Interviewer: The target is a DUF2845 domain-containing protein from Pseudomonadaceae.

Its sequence is: MKKLIFIIFLLPIYVQASMRCGSGIISEGDTIFEVERKCGSPTSREVMNPIIDPNGRTPVNSVPVENWVYGDNNGMYYFLRFINGKLEKIESRRL

The starting minibinder is: HHEHDEEDEARDRAEFAAESALIQLELAIDAVKKAGGPGAKFILKILKFRYKFYARLLKKLQQ

Predicted starting complex, target first:
Amino acid sequence: MKKLIFIIFLLPIYVQASMRCGSGIISEGDTIFEVERKCGSPTSREVMNPIIDPNGRTPVNSVPVENWVYGDNNGMYYFLRFINGKLEKIESRRL
Amino acid sequence: HHEHDEEDEARDRAEFAAESALIQLELAIDAVKKAGGPGAKFILKILKFRYKFYARLLKKLQQ
């Protein structure tokens, strides 16, 4: 019992990717609205809307994708990918 | 050039992971302070120790 509890303390926390910006914190799963409200407008924004064929042959279940860039913050850039309006991935890269 | 890019990317990922861990520990510390109760002091000591560990790691990664 005591050894098992101690081992649990040594295990890494499964950490949801998070980013501090403005007056708040954003995490994977946040909506576009929440991210823009907390972090403001991105430095760069690319929107990839689904293309719907007039004949209806395009996949009906495709979803919009947005790629945002925030930066720089002391040389660090943050790349956010939203799938169907929800933040799916946060990556950082020092350029 | 490619070897430097891979090392830089790995360092950036480690830095981001340490930053994310510090954010989550900060939130957990605040939550335990607000909740209180039996054992809160012990839990806070553990969380603050882990916070200091990741803070030192982050500092080293940023050098």
């Amino acid at each position: 019992m005591k050894k098992l509890i101690f081992i649990i303390f040594l295990l890494p926390i499964y950490v949801q990717a998070s980013m501090r910006c403005g007056s708040g914190i954003i995490s994977e799963g946040d909506t576009i609205f929440e991210v823009e409200r907390k972090c403001g407008s991105p430095t760069s924004r690319e929107v990839m809307n689904p293309i719907i064929d007039p004949n209806g042959r395009t996949p009906v279940n495709s979803v919009p994708v947005e790629n945002w860039v925030y930066g720089d913050n002391n040389g660090m850039y943050y790349f956010l990918r939203f799938i169907n309006g929800k933040l799916e991935k946060i990556e950082s890269r020092r350029l | 050039h490619h070897e430097h890019d891979e090392e830089d990317e790995a360092r950036d990922r480690a830095e981001f992971a340490a930053e994310s861990a510090l954010i989550q520990l900060e939130l957990a510390i605040d939550a335990v302070k607000k909740a209180g109760g039996p054992g809160a002091k012990f839990i806070l000591k553990i969380l603050k120790f882990r916070y200091k560990f990741y803070a030192r790691l982050l500092k080293k990664l940023q050098q």

Designer: All structures and binding changes here come from a model's prediction of each variant's interface, not from measurement.

Interviewer: What does D5H/R50N do to the starting binder?

Designer: The modelled interaction stays about the same. Position 5 is in the binder's first helix and position 50 in its second. Neither version has a reliable placement on the target, so there are no contacts to compare. The starting design remains the parent sequence, the one each mutant is built on and judged against.

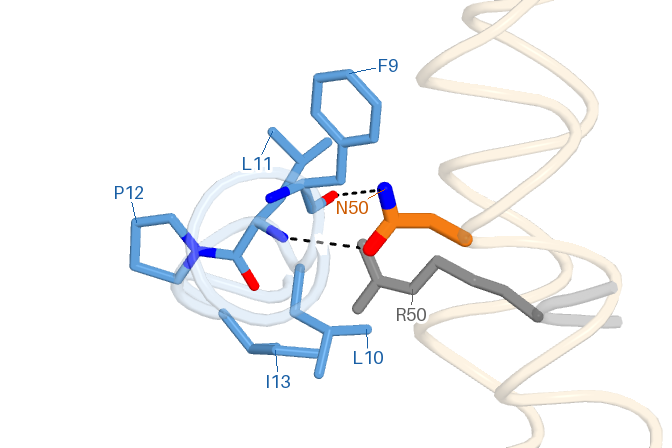
Binder substitution R50N, with the old side chain in gray, the new one in orange and target residues F9 through I13 in blue. The close-ups each come from a single predicted structure, whose polar contacts are dashed; only those that persist from model to model count as bonds in the text.

Interviewer: What about E15D/E26W?

Designer: That pair is predicted to destabilize the complex, so it is dropped. It shortens one acidic side chain in the first helix and replaces another with a bulky aromatic, but the binder's position is too uncertain to say why that hurts.

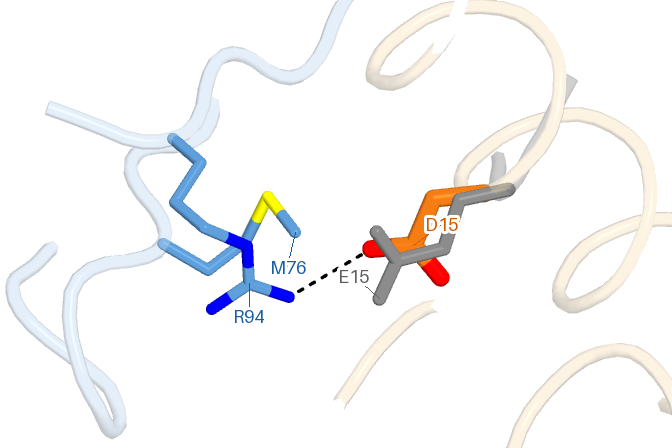
Binder substitution E15D, with target M76 and R94.

Interviewer: And E15K/I46F?

Designer: The modelled interaction gets weaker. This mutant reverses a charge in the first helix and enlarges a hydrophobic residue in the second. No dependable contacts explain the loss, and neither substitution is kept.

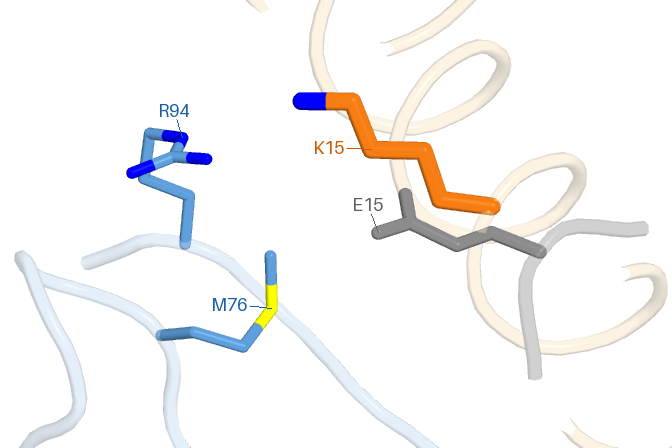
Binder substitution E15K, with target M76 and R94.

Interviewer: How does Q24T fare?

Designer: It is predicted to destabilize the complex and is set aside. Threonine is shorter than glutamine and generally less comfortable in a helix, though without a settled binding arrangement the cause stays open.

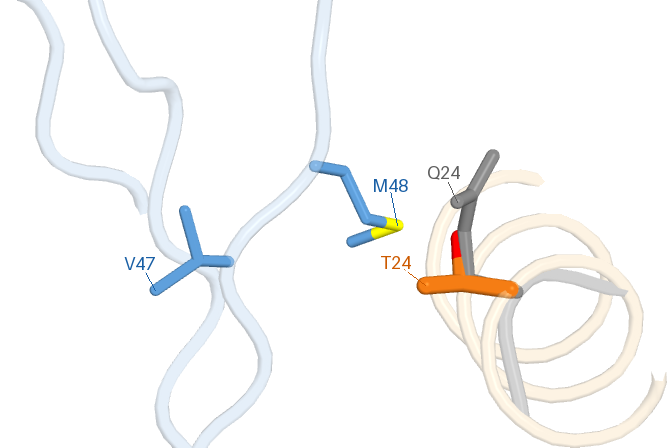
Binder substitution Q24T, with the old binder laid onto the new pose and target V47 and M48 drawn.

Interviewer: What happens with D12E?

Designer: Predicted binding is essentially unchanged. The first-helix side chain keeps its charge and gains a carbon, but the model still cannot place the binder with confidence. The parent sequence stays as it is.

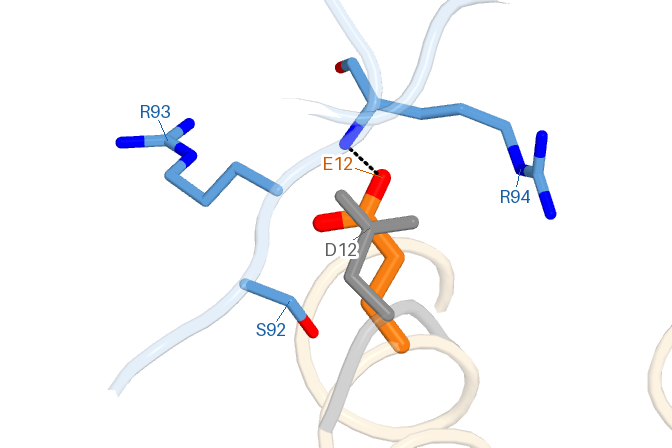
Binder substitution D12E, with target S92, R93 and R94.

Interviewer: What does E9Y/D12E/I23L give?

Designer: The modelled interaction gets stronger, and this becomes the parent sequence. The first helix now has a defined place on the target. Binder L23 nestles against target S18, M19, R20 and I25, while binder E12 lies against target R94 and hydrogen bonds to its backbone. Binder Y9 makes no consistent contact.

Leucine branches farther from the backbone than isoleucine, which may suit both the helix and that patch. Still, the three substitutions arrive together, and all we know separately is that D12E alone is not enough.

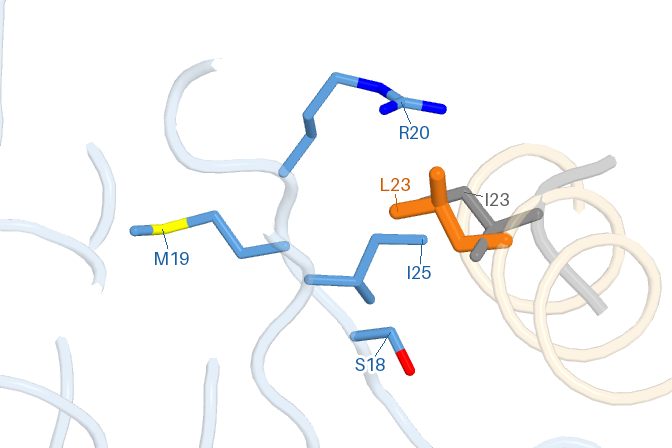
Binder substitution I23L, with target S18, M19, R20 and I25.

Interviewer: From that parent sequence, what does F16I/Q24T/R50F do?

Designer: It is predicted to destabilize the complex severely, and the binder loses its defined placement. In the parent sequence, binder F16 rests against target A17, Y78, I90 and S92, and binder Q24 hydrogen bonds to target S18 and S27. Binder R50 has no regular partner. Smaller, branched residues at 16 and 24 could disrupt both sets of contacts, but their effects cannot be separated here. The mutant is discarded.

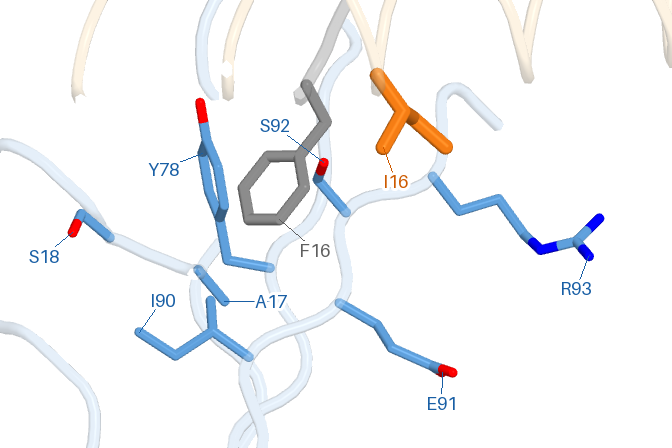
Binder substitution F16I, with target residues including A17, Y78, I90 and S92.

Interviewer: How about Y9F/L23W?

Designer: The modelled interaction weakens, so the parent sequence stands. Binder Y9 has no lasting contact to lose, whereas L23 fits against target S18, M19, R20 and I25. Tryptophan may be too large for that spot. That is only an inference, since two residues change and the mutant's position is uncertain.

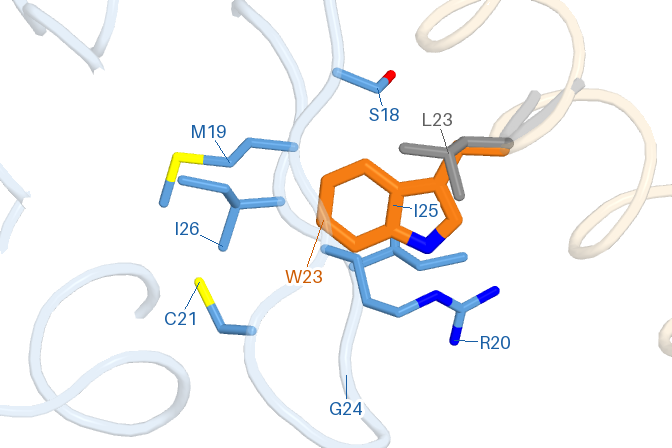
Binder substitution L23W laid onto the parent's pose, with target residues including S18, M19, R20 and I25.

Interviewer: What comes of F16Y/S20P?

Designer: A much weaker modelled interaction, with no clear docking arrangement. Binder S20 normally touches target A17 and hydrogen bonds to the backbone of target S18. Proline removes the hydroxyl and tends to distort a helix, while tyrosine adds a hydroxyl to a ring already in contact at binder position 16. Either could contribute, and neither is carried forward.

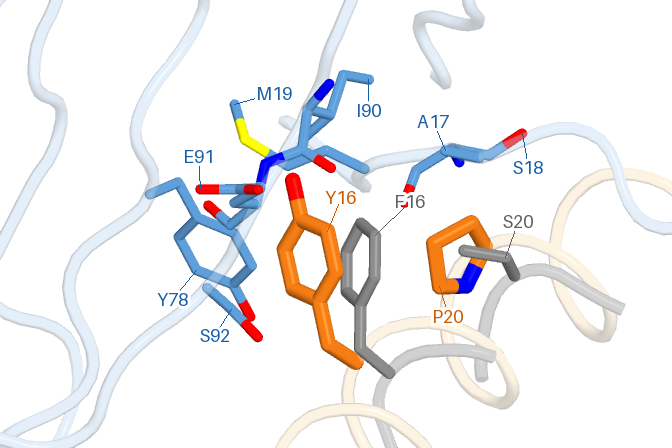
Binder substitutions F16Y/S20P laid onto the parent's pose, with target residues including A17, S18, Y78 and I90.

Interviewer: And E12Y/F16G/S20L?

Designer: This mutant is predicted to destabilize the complex greatly and is also dropped. It replaces the binder's hydrogen-bonding partners for the backbones of target R94 and S18, and strips away the side chain at position 16. Glycine may loosen the helix too. With no trustworthy placement afterward, the blame cannot be divided.

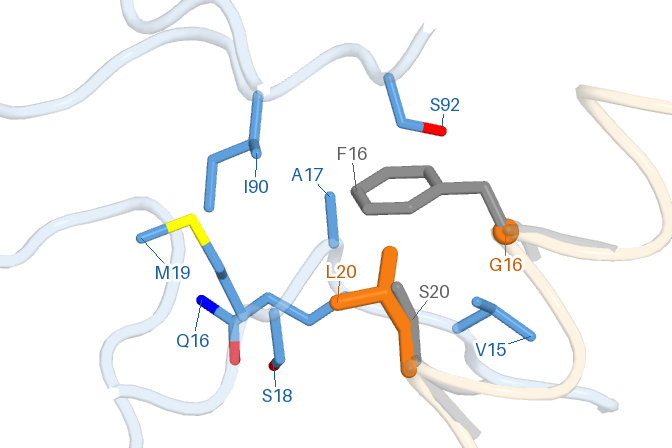
Binder substitutions F16G/S20L laid onto the parent's pose, with target residues including A17, S18, I90 and S92.

Interviewer: What does Q24T do alone in the current parent sequence?

Designer: The modelled interaction gets far weaker, and this time one substitution is responsible. Binder Q24 hydrogen bonds to target S18 and S27, and with threonine the binder no longer settles reliably. Threonine is polar too, but it probably lacks the reach of glutamine's amide and may suit the helix less well. Glutamine stays.

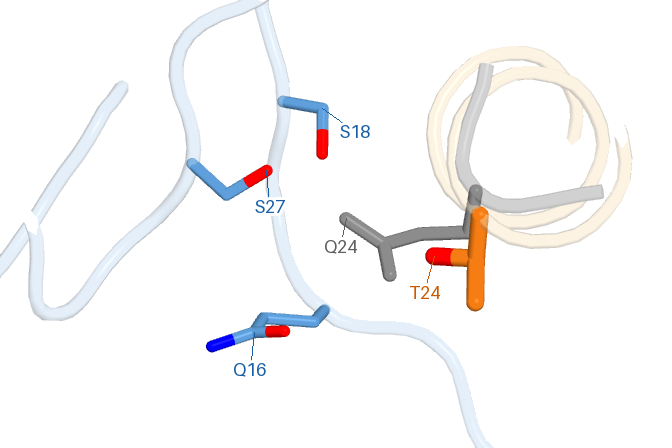
Binder substitution Q24T laid onto the parent's pose, with target Q16, S18 and S27.

Interviewer: What about F16Q/K60L?

Designer: It is predicted to stabilize the complex greatly, and both substitutions enter the parent sequence. Where phenylalanine offers packing, binder Q16 hydrogen bonds to the backbone of target I90 and S92 while lying against E91 and S92. Nearby, binder E12 gains a salt bridge to target R93, and binder R13 meets target E91 and bonds to the S92 backbone.

This target strand seems to offer backbone groups that an amide can satisfy and a phenyl ring cannot. Binder position 60, in the second helix, makes no steady contact before or after, so F16Q is the likelier cause, although no mutant isolates it.

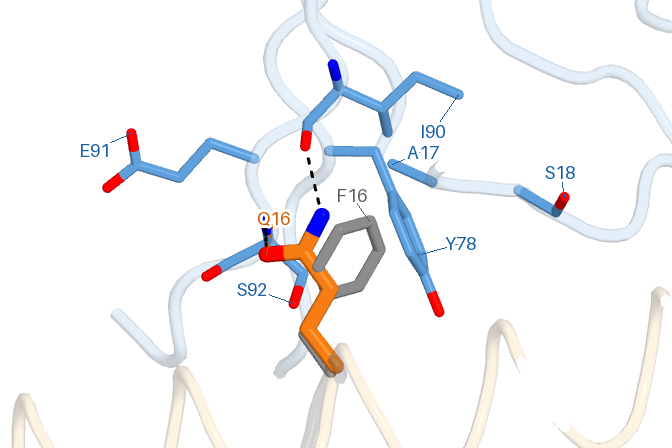
Binder substitution F16Q, with target residues including I90, E91 and S92.

Interviewer: How does L27M compare with that?

Designer: The modelled interaction is about as strong as before. Leucine and methionine both lean on target I25 from the first helix, suggesting that either hydrophobic side chain serves. Binder Y54 picks up a contact with target P12 without a clear benefit, and the parent sequence keeps L27.

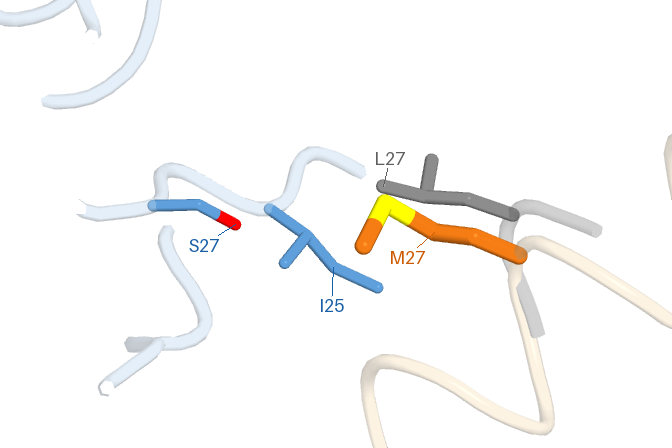
Binder substitution L27M, with target I25 and S27.

Interviewer: What is the effect of R50A?

Designer: It is predicted to stabilize the complex, and it joins the parent sequence. By this stage binder R50 touches target I13. Alanine sits against target F9 instead, and binder F53 also gains contact with that ring. Removing a long, charged side chain plausibly lets the second helix fit this hydrophobic stretch more closely. The earlier R50N and R50F say little about this, because both come with other substitutions in different backgrounds.

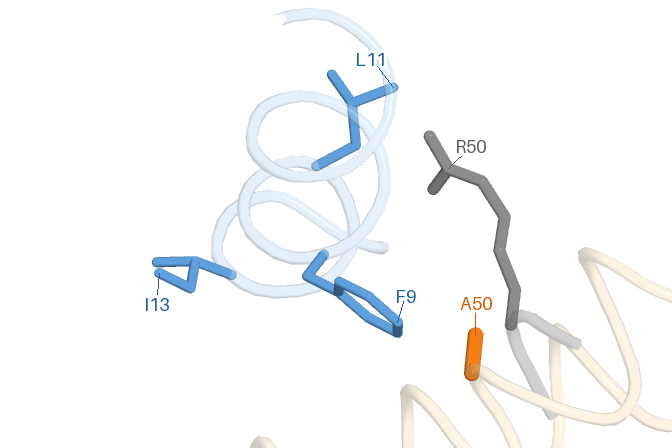
Binder substitution R50A, with target F9, L11 and I13.

Interviewer: And E15D by itself?

Designer: The modelled interaction becomes much weaker. Binder E15 forms a salt bridge with target R94, whereas aspartate holds no consistent contact, and binder E19 also loses its packing against target Y78. The charge is the same, so glutamate's extra reach probably matters. E15 is retained.

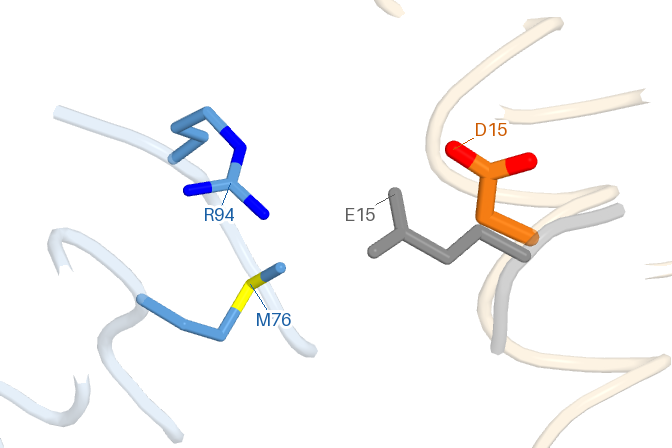
Binder substitution E15D, with target M76 and R94.

Interviewer: Where does L23N lead?

Designer: To a weaker modelled interaction, so leucine stays. Asparagine hydrogen bonds to target S18 and still touches I25, but gives up leucine's packing against S18, M19 and R20. Elsewhere, binder Q16 loses packing with target S92, binder Q24 its bond to target S18, and binder F53 its contact with target F9. The new hydrogen bond apparently cannot make up for a well-fitted hydrophobic side chain.

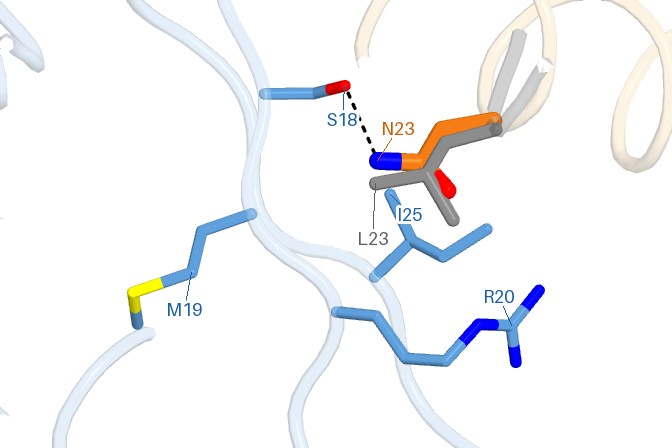
Binder substitution L23N, with target S18, M19, R20 and I25.

Interviewer: What does Q24Y/E26M do?

Designer: The pair is predicted to destabilize the complex sharply and is not kept. It removes the glutamine that bonds to target S18 and S27 and touches V15, along with the glutamate that forms a salt bridge to target R20. Tyrosine is probably a poor geometric substitute, and methionine has no charge to offer. The mutant's placement is unresolved, so either loss could dominate.

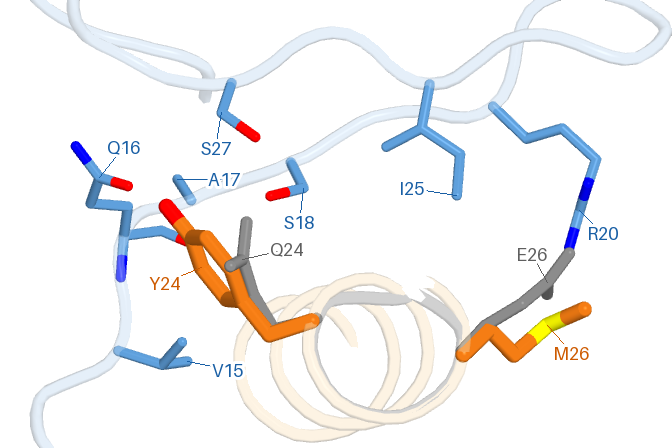
Binder substitutions Q24Y/E26M laid onto the parent's pose, with target residues including V15, S18, R20 and S27.

Interviewer: Which design is best overall?

Designer: The parent sequence reached with R50A, which carries E9Y/D12E/F16Q/I23L/R50A/K60L. Its modelled interaction is far stronger than the starting design's, and its interface is predicted with confidence.

Its sequence is: HHEHDEEDYARERAEQAAESALLQLELAIDAVKKAGGPGAKFILKILKFAYKFYARLLKLLQQ

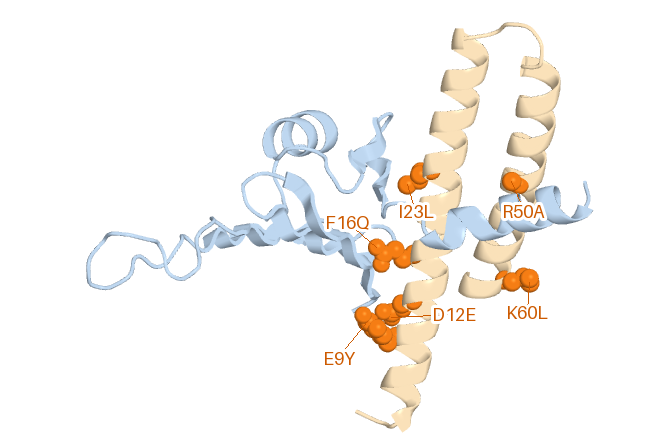
The whole final complex, with the target in pale blue, the binder in pale orange and side chains that differ from the start as orange spheres.

Interviewer: What does this target want from a binder?

Designer: The predictions favor a first helix that lays long polar side chains along the target's strands. Binder Q16 bonds to the backbone of target I90 and S92, and binder R13 pairs with target E91 and bonds to the S92 backbone. Binder E12 rests against target R93, E15 reaches target R94, and E19 hydrogen bonds to target Y78.

Farther along that helix, they favor serine at 20 for the target's S18 backbone, glutamine at 24 for target S18 and S27, and glutamate at 26 opposite target R20, though 20 and 26 never change alone. Position 23 does best with a medium-sized hydrophobic residue, leucine, while 27 accepts leucine or methionine against target I25. On the second helix, a small A50 among aromatics is preferred, with binder F49, A50 and F53 meeting target F9 and binder Y54 meeting target P12.

The predictions argue most directly against shortening binder E15 or Q24 and against a polar asparagine at 23. Combined substitutions also suggest avoiding bulky aromatics at 23 and 24, and proline or glycine in the contact helix.